# Mutating a minibinder against a HamA C-terminal domain protein

The target is the anti-bacteriophage protein A/HamA C-terminal domain-containing protein from Bdellovibrio bacteriovorus.

Target sequence: MCHGSSRAELDGEFYTYNSTIKEFWERLKEKDPPKKMGMVAEFLTHVLILEIFKDFFPASVFFNLEERSVKKGFDLVFKNKAEIWITEIKSGLKNTTDTSNDRIKELISIAKRDIKEKLKEDRSTLWQNAVNHVDIALVQSDERKAIKSILMQGKTAALAGTAQHQNHNVVLVAGLFANVSDLIQDTTIKMAAQAIRNENIFKKEIVIAFQKNTFETVVNFFESEAQNA

Starting binder: MTELEANKLFFKYLLSPPEERVLLEEPFYNEDGQLVLDYKAKAGAVANYIIYKDENGLDVVEIYIWPDEETFDPDDKSGAVFRAVIVSD

Predicted structure:
């Protein structure tokens, strides 16, 4: 095992935490507020999917978000057994004229629309980026080859003009930065998810709606920790 | 604990390596039938996960955060930092 050859293996736990904080803050600090919010929502989705879905494993590398400032890749990619799950994440604030239910419905709809378009596009760059991420994210060679093969099928279809959103599993994530006590009604989320299922536009889908308090304090946390690390 | 303090604890917990998070006890179901997982991070923070199906059959995850085991109180909901509703096939 070579020292310094892997970011995760460098000097153990302390350097992993500090490098993550500093790297995340460096990417975050220059973004406008919508992009900052999107990055935080991606972070929350990444770590919490791994906490909640024990059978899901990352097939994308979160630390390489800096290389994707030009929006060339999928938000996140996970594997579950021999299947790939492509994640689209939208986040927002509650405004004074909308309910939490109104906002979460809108965010789910936008996530659905945007990933549907990405999966149908005749561009190979999304798929090539995903393949490159697998080389970094998955260490086991047999697993890596199998997952890359699936992603290369997506690339081949995009190049051939035969890409179809119906062939893919998606995770649609809607993140609302609003007081957790201002609850989204679960029936709102159920109905939105059922409507998407009824459209039959993806092979399978998981819909996740989350609430997280105060976005501003999250940014202030990362700034403070990065400076003190 | 203030909302700002809770957020700081929550993100410090989330950034801890997963292998350094230790269950305080075996996962269990509380008297409401909800699955409880209580993790302690090396940095001392306690994350209390409450996982259940709601009346509509949807999976719900609630996360509460506490600075240490001594302050952790599973009946006190003031540590609420995150809620997710999940619909899967």
């Amino acid at each position: 095992m070579c020292h310094g050859s892997s970011r995760a293996e460098l000097d153990g736990e302390f350097y992993t935490y500090n490098s993550t904080i500093k790297e995340f803050w460096e990417r975050l600090k220059e973004k406008d507020p919508p992009k900052k919010m999107g990055m935080v929502a991606e972070f929350l989705t990444h770590v919490l999917i791994l906490e909640i879905f024990k059978d899901f494993f990352p097939a994308s590398v979160f630390f390489n978000l800096e290389e994707r400032s030009v929006k060339k890749g999928f938000d996140l990619v996970f594997k579950n057994k021999a299947e790939i799950w492509i994640t689209e994440i939208k986040s927002g604030l509650k405004n004074t004229t909308d309910t939490s239910n109104d906002r979460i419905k809108e965010l789910i709809s936008i996530a659905k629309r945007d990933i549907k378009e990405k999966l149908k596009e005749d561009r190979s760059t999304l798929w090539q980026n995903a393949v490159n991420h697998v080389d970094i994210a998955l260490v086991q060679s047999d697993e890596r080859k199998a997952i890359k093969s699936i992603l290369m099928q997506g690339k081949t279809a995009a190049l051939a003009g035969t890409a179809q959103h119906q062939n893919h599993n998606v995770v649609l994530v809607a993140g609302l930065f609003a007081n957790v006590s201002d609850l989204i009604q679960d029936t709102t989320i159920k109905m939105a998810a059922q409507a998407i299922r009824n459209e039959n536009i993806f092979k399978k889908e998981i819909v996740i709606a989350f609430q997280k308090n105060t976005f501003e304090t999250v940014v202030n946390f990362f700034e403070s920790e990065a400076q003190n690390a | 604990m203030t909302e700002l303090e809770a957020n700081k604890l929550f993100f410090k917990y989330l950034l801890s390596p997963p292998e350094e998070r230790v269950l305080l006890e075996e996962p269990f179901y509380n008297e409401d039938g909800q699955l409880v997982l209580d993790y302690k991070a090396k940095a001392g923070a306690v994350a209390n996960y409450i996982i259940y199906k709601d009346e509509n059959g949807l999976d719900v995850v609630e996360i509460y955060i506490w600075p240490d085991e001594e302050t952790f109180d599973p009946d006190d909901k003031s540590g609420a930092v995150f809620r997710a509703v999940i619909v899967s096939d």

All structures and outcomes here come from computed predictions, and no affinity was measured.

1. K8W/L15E/R21N lowered predicted affinity relative to the starting binder. In the first helix, binder Leu15 had rested against target Tyr17, Ile21, Phe43 and Phe221; in a shifted pose, glutamate paired with target Lys212 instead. Binder Trp8 moved from target Phe221 to Glu51, and Asn21 lost arginine's salt bridge to that glutamate. The new ion pair apparently could not repay these losses.

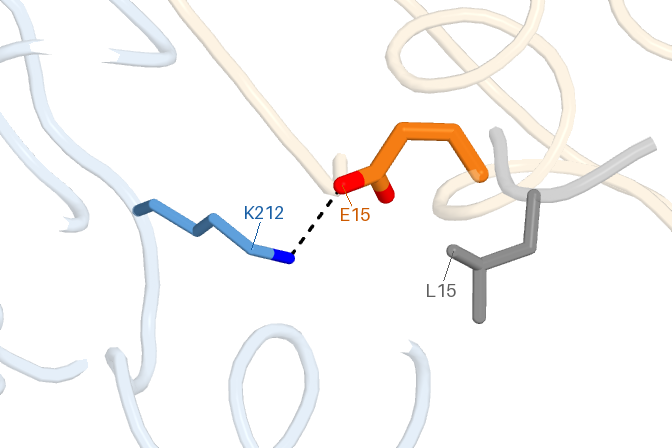
L15E beside target Lys212, with the old binder laid onto the new pose; the old side chain is gray, the new one orange and target residues blue. The close-ups each come from a single predicted structure, whose polar contacts are dashed; the text counts only contacts that most of the models share.

2. N7D/Y13F/D54S was predicted to boost binding and became the running best. Binder Asp7, in the first helix, turned asparagine's hydrogen bond with target Lys212 into a salt bridge and hydrogen-bonded to target Thr214 and Thr217. On the fourth strand, binder Ser54 replaced a like-charge encounter with target Asp186 by a hydrogen bond. Binder position 13 made no steady contact either way, so better charge matching is the likeliest explanation.

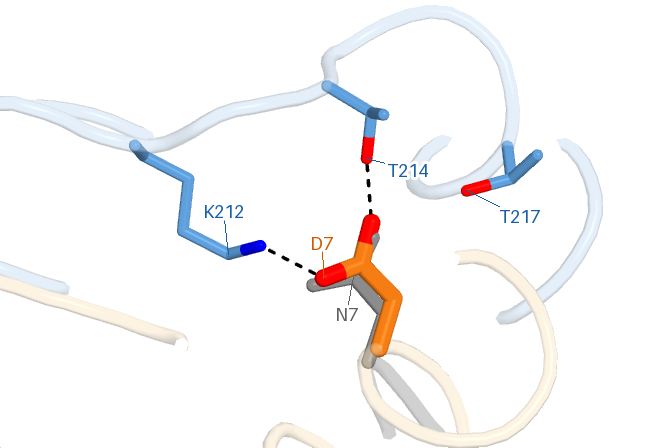
N7D with target Lys212, Thr214 and Thr217.

3. With K12Y/N56Y, predicted binding was far weaker. Binder Asn56, in a loop, had hydrogen-bonded to target Asp186 and Lys190, whereas tyrosine only leaned against Thr187 and Lys190. Binder Tyr12 exchanged target Phe221 for Tyr17 and a hydrogen bond to Glu225. Losing the loop's polar contacts may have outweighed that gain.

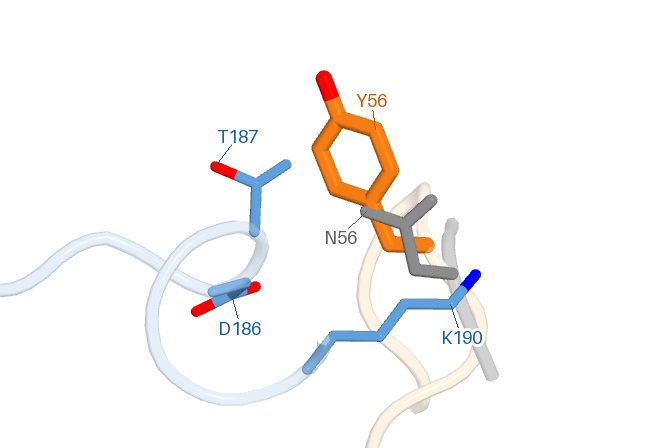
N56Y with target Asp186, Thr187 and Lys190.

4. The L4S/V61W mutant was inferior by the score. Serine at binder position 4 hardly reached target Thr217, which leucine had covered. On the fifth strand, binder Trp61 kept target Ile52 but traded Leu48 for Glu51. Both mutations gave up packing, a plausible cause of the decline.

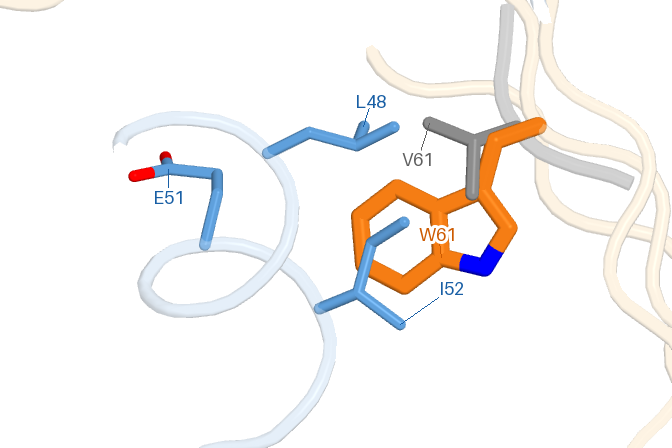
V61W with target Leu48, Glu51 and Ile52.

5. Predicted affinity fell sharply with D7R/S54T/A80V. Binder Arg7 lost all of aspartate's bonds, as might be expected of a positive charge replacing the partner of target Lys212, and the pose shifted. Binder Thr54 no longer hydrogen-bonded to target Asp186, while Val80, in a binder loop, only grazed target Val180 and Leu183.

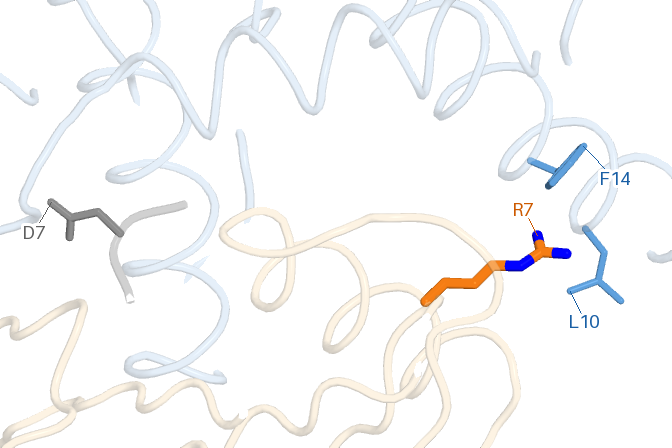
D7R with target Leu10 and Phe14, the old binder laid onto the new pose.

6. S54Y/V61F/A80Q was computed to be unfavorable. Binder Tyr54 lost serine's hydrogen bond to target Asp186, and binder Asp7 lost its bonds to target Thr214 and Thr217. Binder Phe61 added target Glu51 to valine's contacts, and binder Gln80 reached target Leu183, but the extra packing seemingly did not compensate.

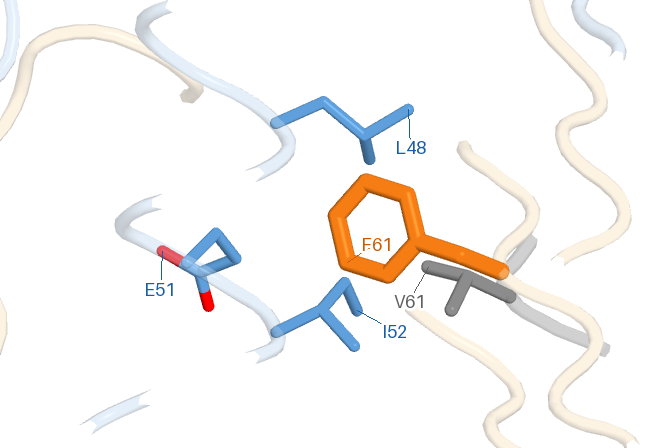
V61F with target Leu48, Glu51 and Ile52.

7. L15F/R21V/F82V left predicted binding about the same, and the running best stood. Binder Phe15 spread onto target Thr20, Ile21 and Phe24, although it left Phe221. On the last strand, binder Val82 gave up target Leu44, Leu48 and Phe210 for Lys212, while binder Val21 touched target His3. Gains and losses may have canceled.

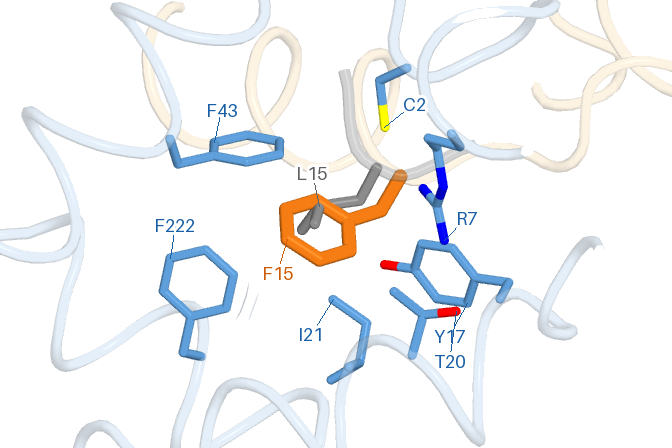
L15F among target Tyr17, Thr20, Ile21, Phe43 and Phe222.

8. The score for F10Y/L15Q/F82W was essentially level with the running best, which was retained. The pose shifted, and binder Tyr10 and Gln15 lost their predecessors' hydrophobic contacts. Binder Trp82 lay against target Leu48 and Lys212, and binder Glu3 gained a salt bridge to that lysine. The contacts do not readily explain why so much lost packing was tolerated.

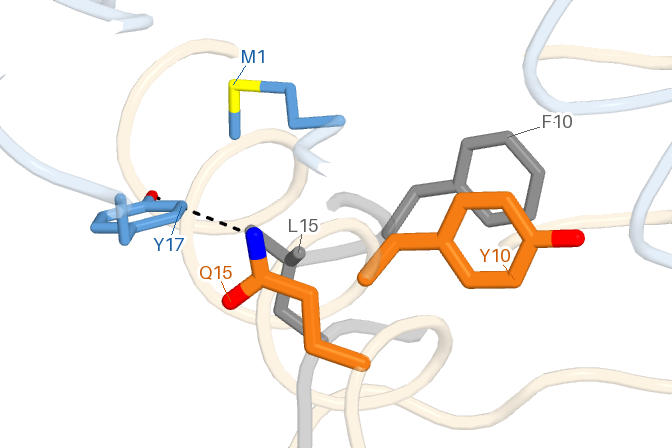
L15Q and F10Y with target Met1 and Tyr17, the old binder laid onto the new pose.

9. E3T/D7P/L14M was predicted to diminish binding greatly. Binder Pro7 touched target Thr217 but could not reproduce aspartate's salt bridge or hydrogen bonds; lacking a backbone NH, it may also have strained the helix. Binder Met14 moved from target Phe43 to Val47 and Glu51, and binder Thr3 made no lasting contact.

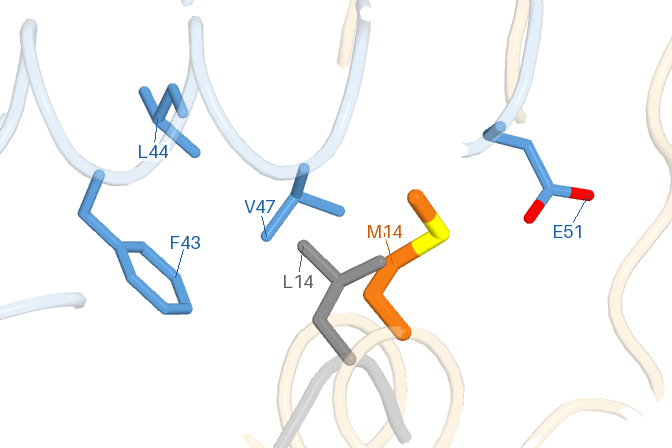
L14M with target Phe43, Leu44, Val47 and Glu51.

10. Predicted affinity hardly moved with L15F/V61I/G79N, so these mutations were not kept. Binder Phe15 again covered more of the target's hydrophobic patch. Binder Ile61 held target Ile52 but lost Leu48, and binder loop position 79 stayed clear of the target. Broader contact did not by itself ensure a better prediction.

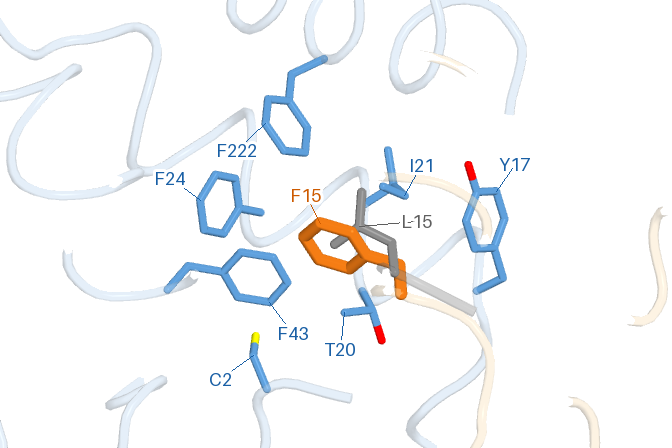
L15F with target Tyr17, Thr20, Ile21, Phe24, Phe43 and Phe222.

11. E3S/F11Y/V61P was far inferior by the score, and the mutant could not be placed reliably on the target. Binder Phe11 had nestled among target Phe43, Leu44, Val218, Phe221 and Phe222, where a hydroxyl could be costly to bury. Proline might also have disrupted the binder's fifth strand, whereas binder Glu3 had made only glancing contact. Without a pose, these explanations remain tentative.

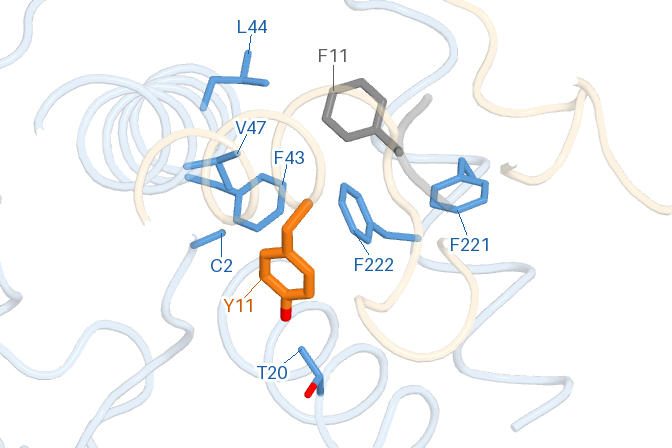
F11Y near target Phe43, Leu44, Phe221 and Phe222, the mutant laid onto the earlier pose.

12. Predicted affinity rose with L15M/Y64F, the new running best. Binder Met15 kept target Tyr17 and Phe43, exchanged Phe221 and Phe222 for Cys2, Thr20 and Ile21, and made a backbone hydrogen bond with target Met1. On the fifth strand, binder Phe64 met target Leu183, where tyrosine had made no steady contact. Methionine's flexibility, the loss of the hydroxyl or both could have helped.

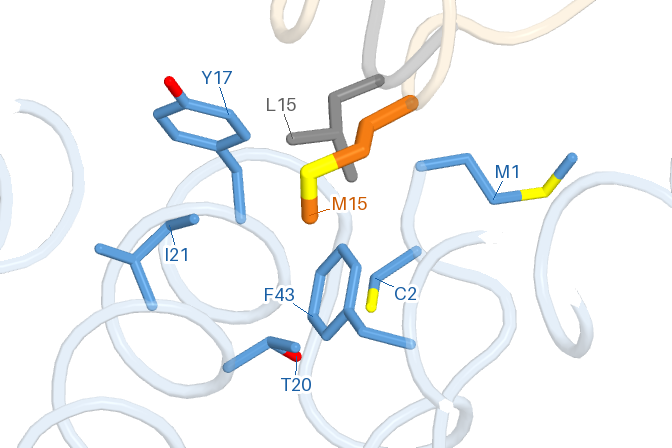
L15M with target Met1, Cys2, Tyr17, Thr20, Ile21 and Phe43, the old binder laid onto the new pose.

13. M15E/R83H/A84W was computed to be strongly unfavorable. Binder Glu15 retained only target Tyr17, suggesting again that charge suited this patch poorly. On the last strand, binder His83 kept its backbone pairing with target Gln211 but lost Leu183 and Ile184. Binder Trp84 left alanine's place against target Leu48 and Phe210 for Ile184, and its bulk may have driven the accompanying shift in pose.

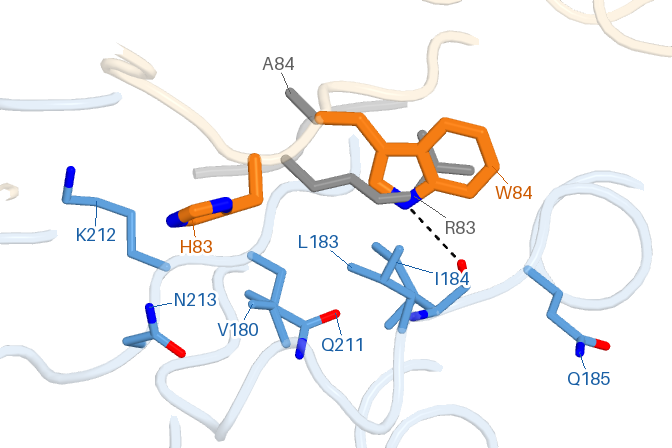
R83H and A84W with target Val180, Leu183, Ile184 and Gln211.

14. For L4I/S16W/F82A, predicted binding was much weaker. Binder Phe82 had lain against target Leu48, Phe210 and Lys212, and alanine was probably too short to substitute. Binder Ile4 only brushed target Asn220 and Phe221, where leucine had packed. A new hydrogen bond from binder loop residue Trp16 to target Glu13 did not rescue the mutant.

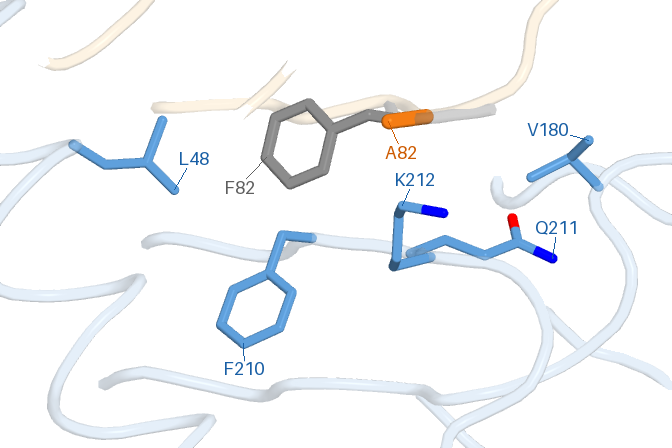
F82A with target Leu48, Val180, Phe210, Gln211 and Lys212.

15. D7F/L14Y/E20R brought a large fall in predicted affinity. Binder Phe7 packed against target Leu44, Lys212, Val218 and Phe221 but forfeited aspartate's salt bridge, and binder Phe10 and Phe11 lost contacts. Binder Tyr14 added target Glu51, and binder Arg20 removed a like-charge encounter with target Glu13 without pairing with it. Packing seemed a poor replacement for charge at position 7.

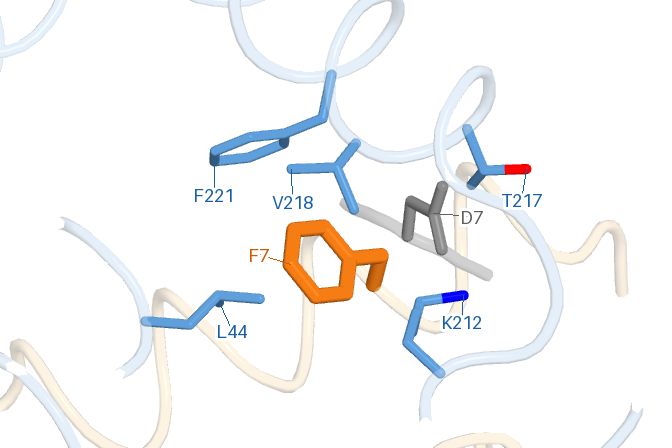
D7F with target Leu44, Lys212, Thr217, Val218 and Phe221.

16. L4E/D38N was predicted to diminish binding. Binder Glu4 sat against target Thr217 in place of leucine's partners, Asn220 and Phe221, and binder Glu3 lost its hydrogen bond to target Thr214. Binder position 38, on the third strand, had no steady target contact before or after, making position 4 the likelier cause.

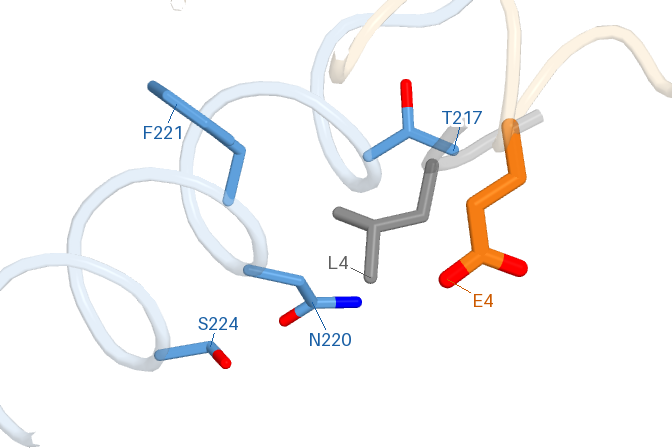
L4E with target Thr217, Asn220, Phe221 and Ser224.

17. The L4F/K77F mutant scored as inferior to the running best. Binder Phe4 kept target Phe221 and swapped Asn220 for Thr217, while binder Asp7 lost its contacts with target Val218 and Phe221. Binder loop residue Phe77 lost lysine's faint touch on target Val180. Shape, as well as hydrophobicity, may have mattered at position 4.

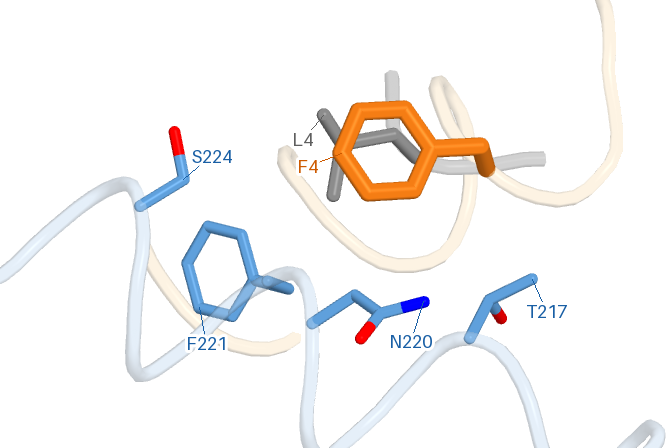
L4F with target Thr217, Asn220, Phe221 and Ser224.

18. E62Q/V81L made no clear difference to predicted binding and was not carried forward. On the fifth strand, binder Gln62 turned a like-charge encounter with target Asp186 into a hydrogen bond, though binder Glu3 lost its bond to target Thr214. Binder Leu81 kept valine's backbone bond to target Asn213, a contact that needs no particular side chain.

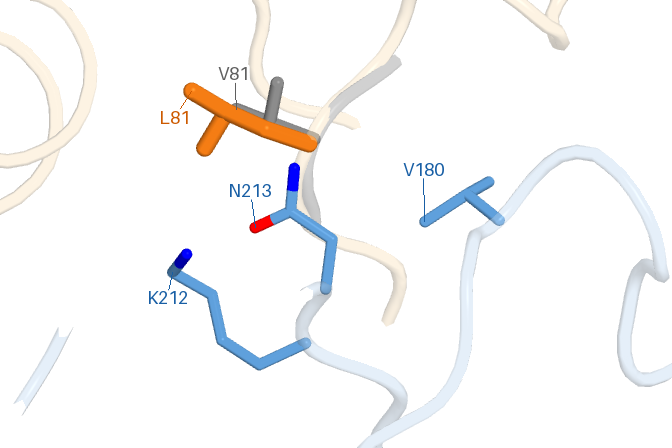
V81L with target Val180, Lys212 and Asn213.

The best design overall was mutant 12, carrying N7D/Y13F/L15M/D54S/Y64F. Its modelled interface was confident, and its predicted binding was far stronger than the starting binder's.

Final binder: MTELEADKLFFKFLMSPPEERVLLEEPFYNEDGQLVLDYKAKAGAVANYIIYKSENGLDVVEIFIWPDEETFDPDDKSGAVFRAVIVSD

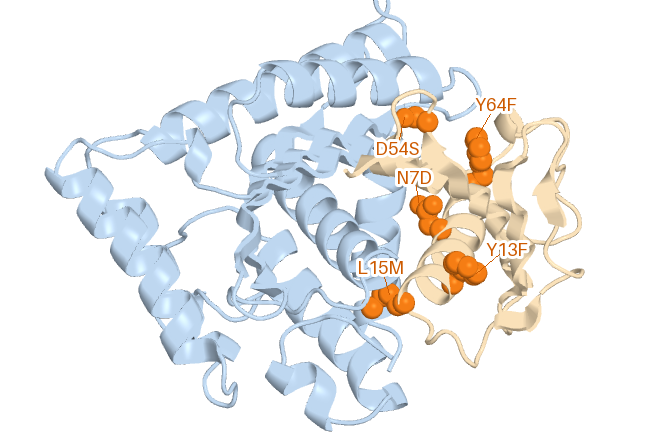
The final complex, with the target pale blue, the binder pale orange and side chains that differ from the start as orange spheres.

The predictions favor a binder that grips this target with a helix and an edge strand. Because mutations came in groups, the preferences at single positions are inferences. On the helix, they favor Phe11 in the hydrophobic cluster around target Phe43 and Phe221, Asp7 opposite target Lys212, and leucine at positions 4 and 14. Binder position 15 did best with methionine, while phenylalanine and glutamine appeared tolerated.

The binder's last strand pairs through its backbone, at residues 81, 83, 85 and 87, with target Asn213, Gln211, Ala209 and Val207. Here the predictions favor keeping Arg83, a small Ala84 and a hydrophobic residue larger than alanine at 82. Elsewhere on the binder, they favor valine or isoleucine at 61 against target Ile52, Phe64 against target Leu183, and small, neutral polar residues at 54 and 56.

The changes to avoid, by these predictions, are replacing binder Asp7 or Leu4, putting glutamate at 15, placing aromatic bulk at 61 or 84, and introducing proline into the contacting helix or strands.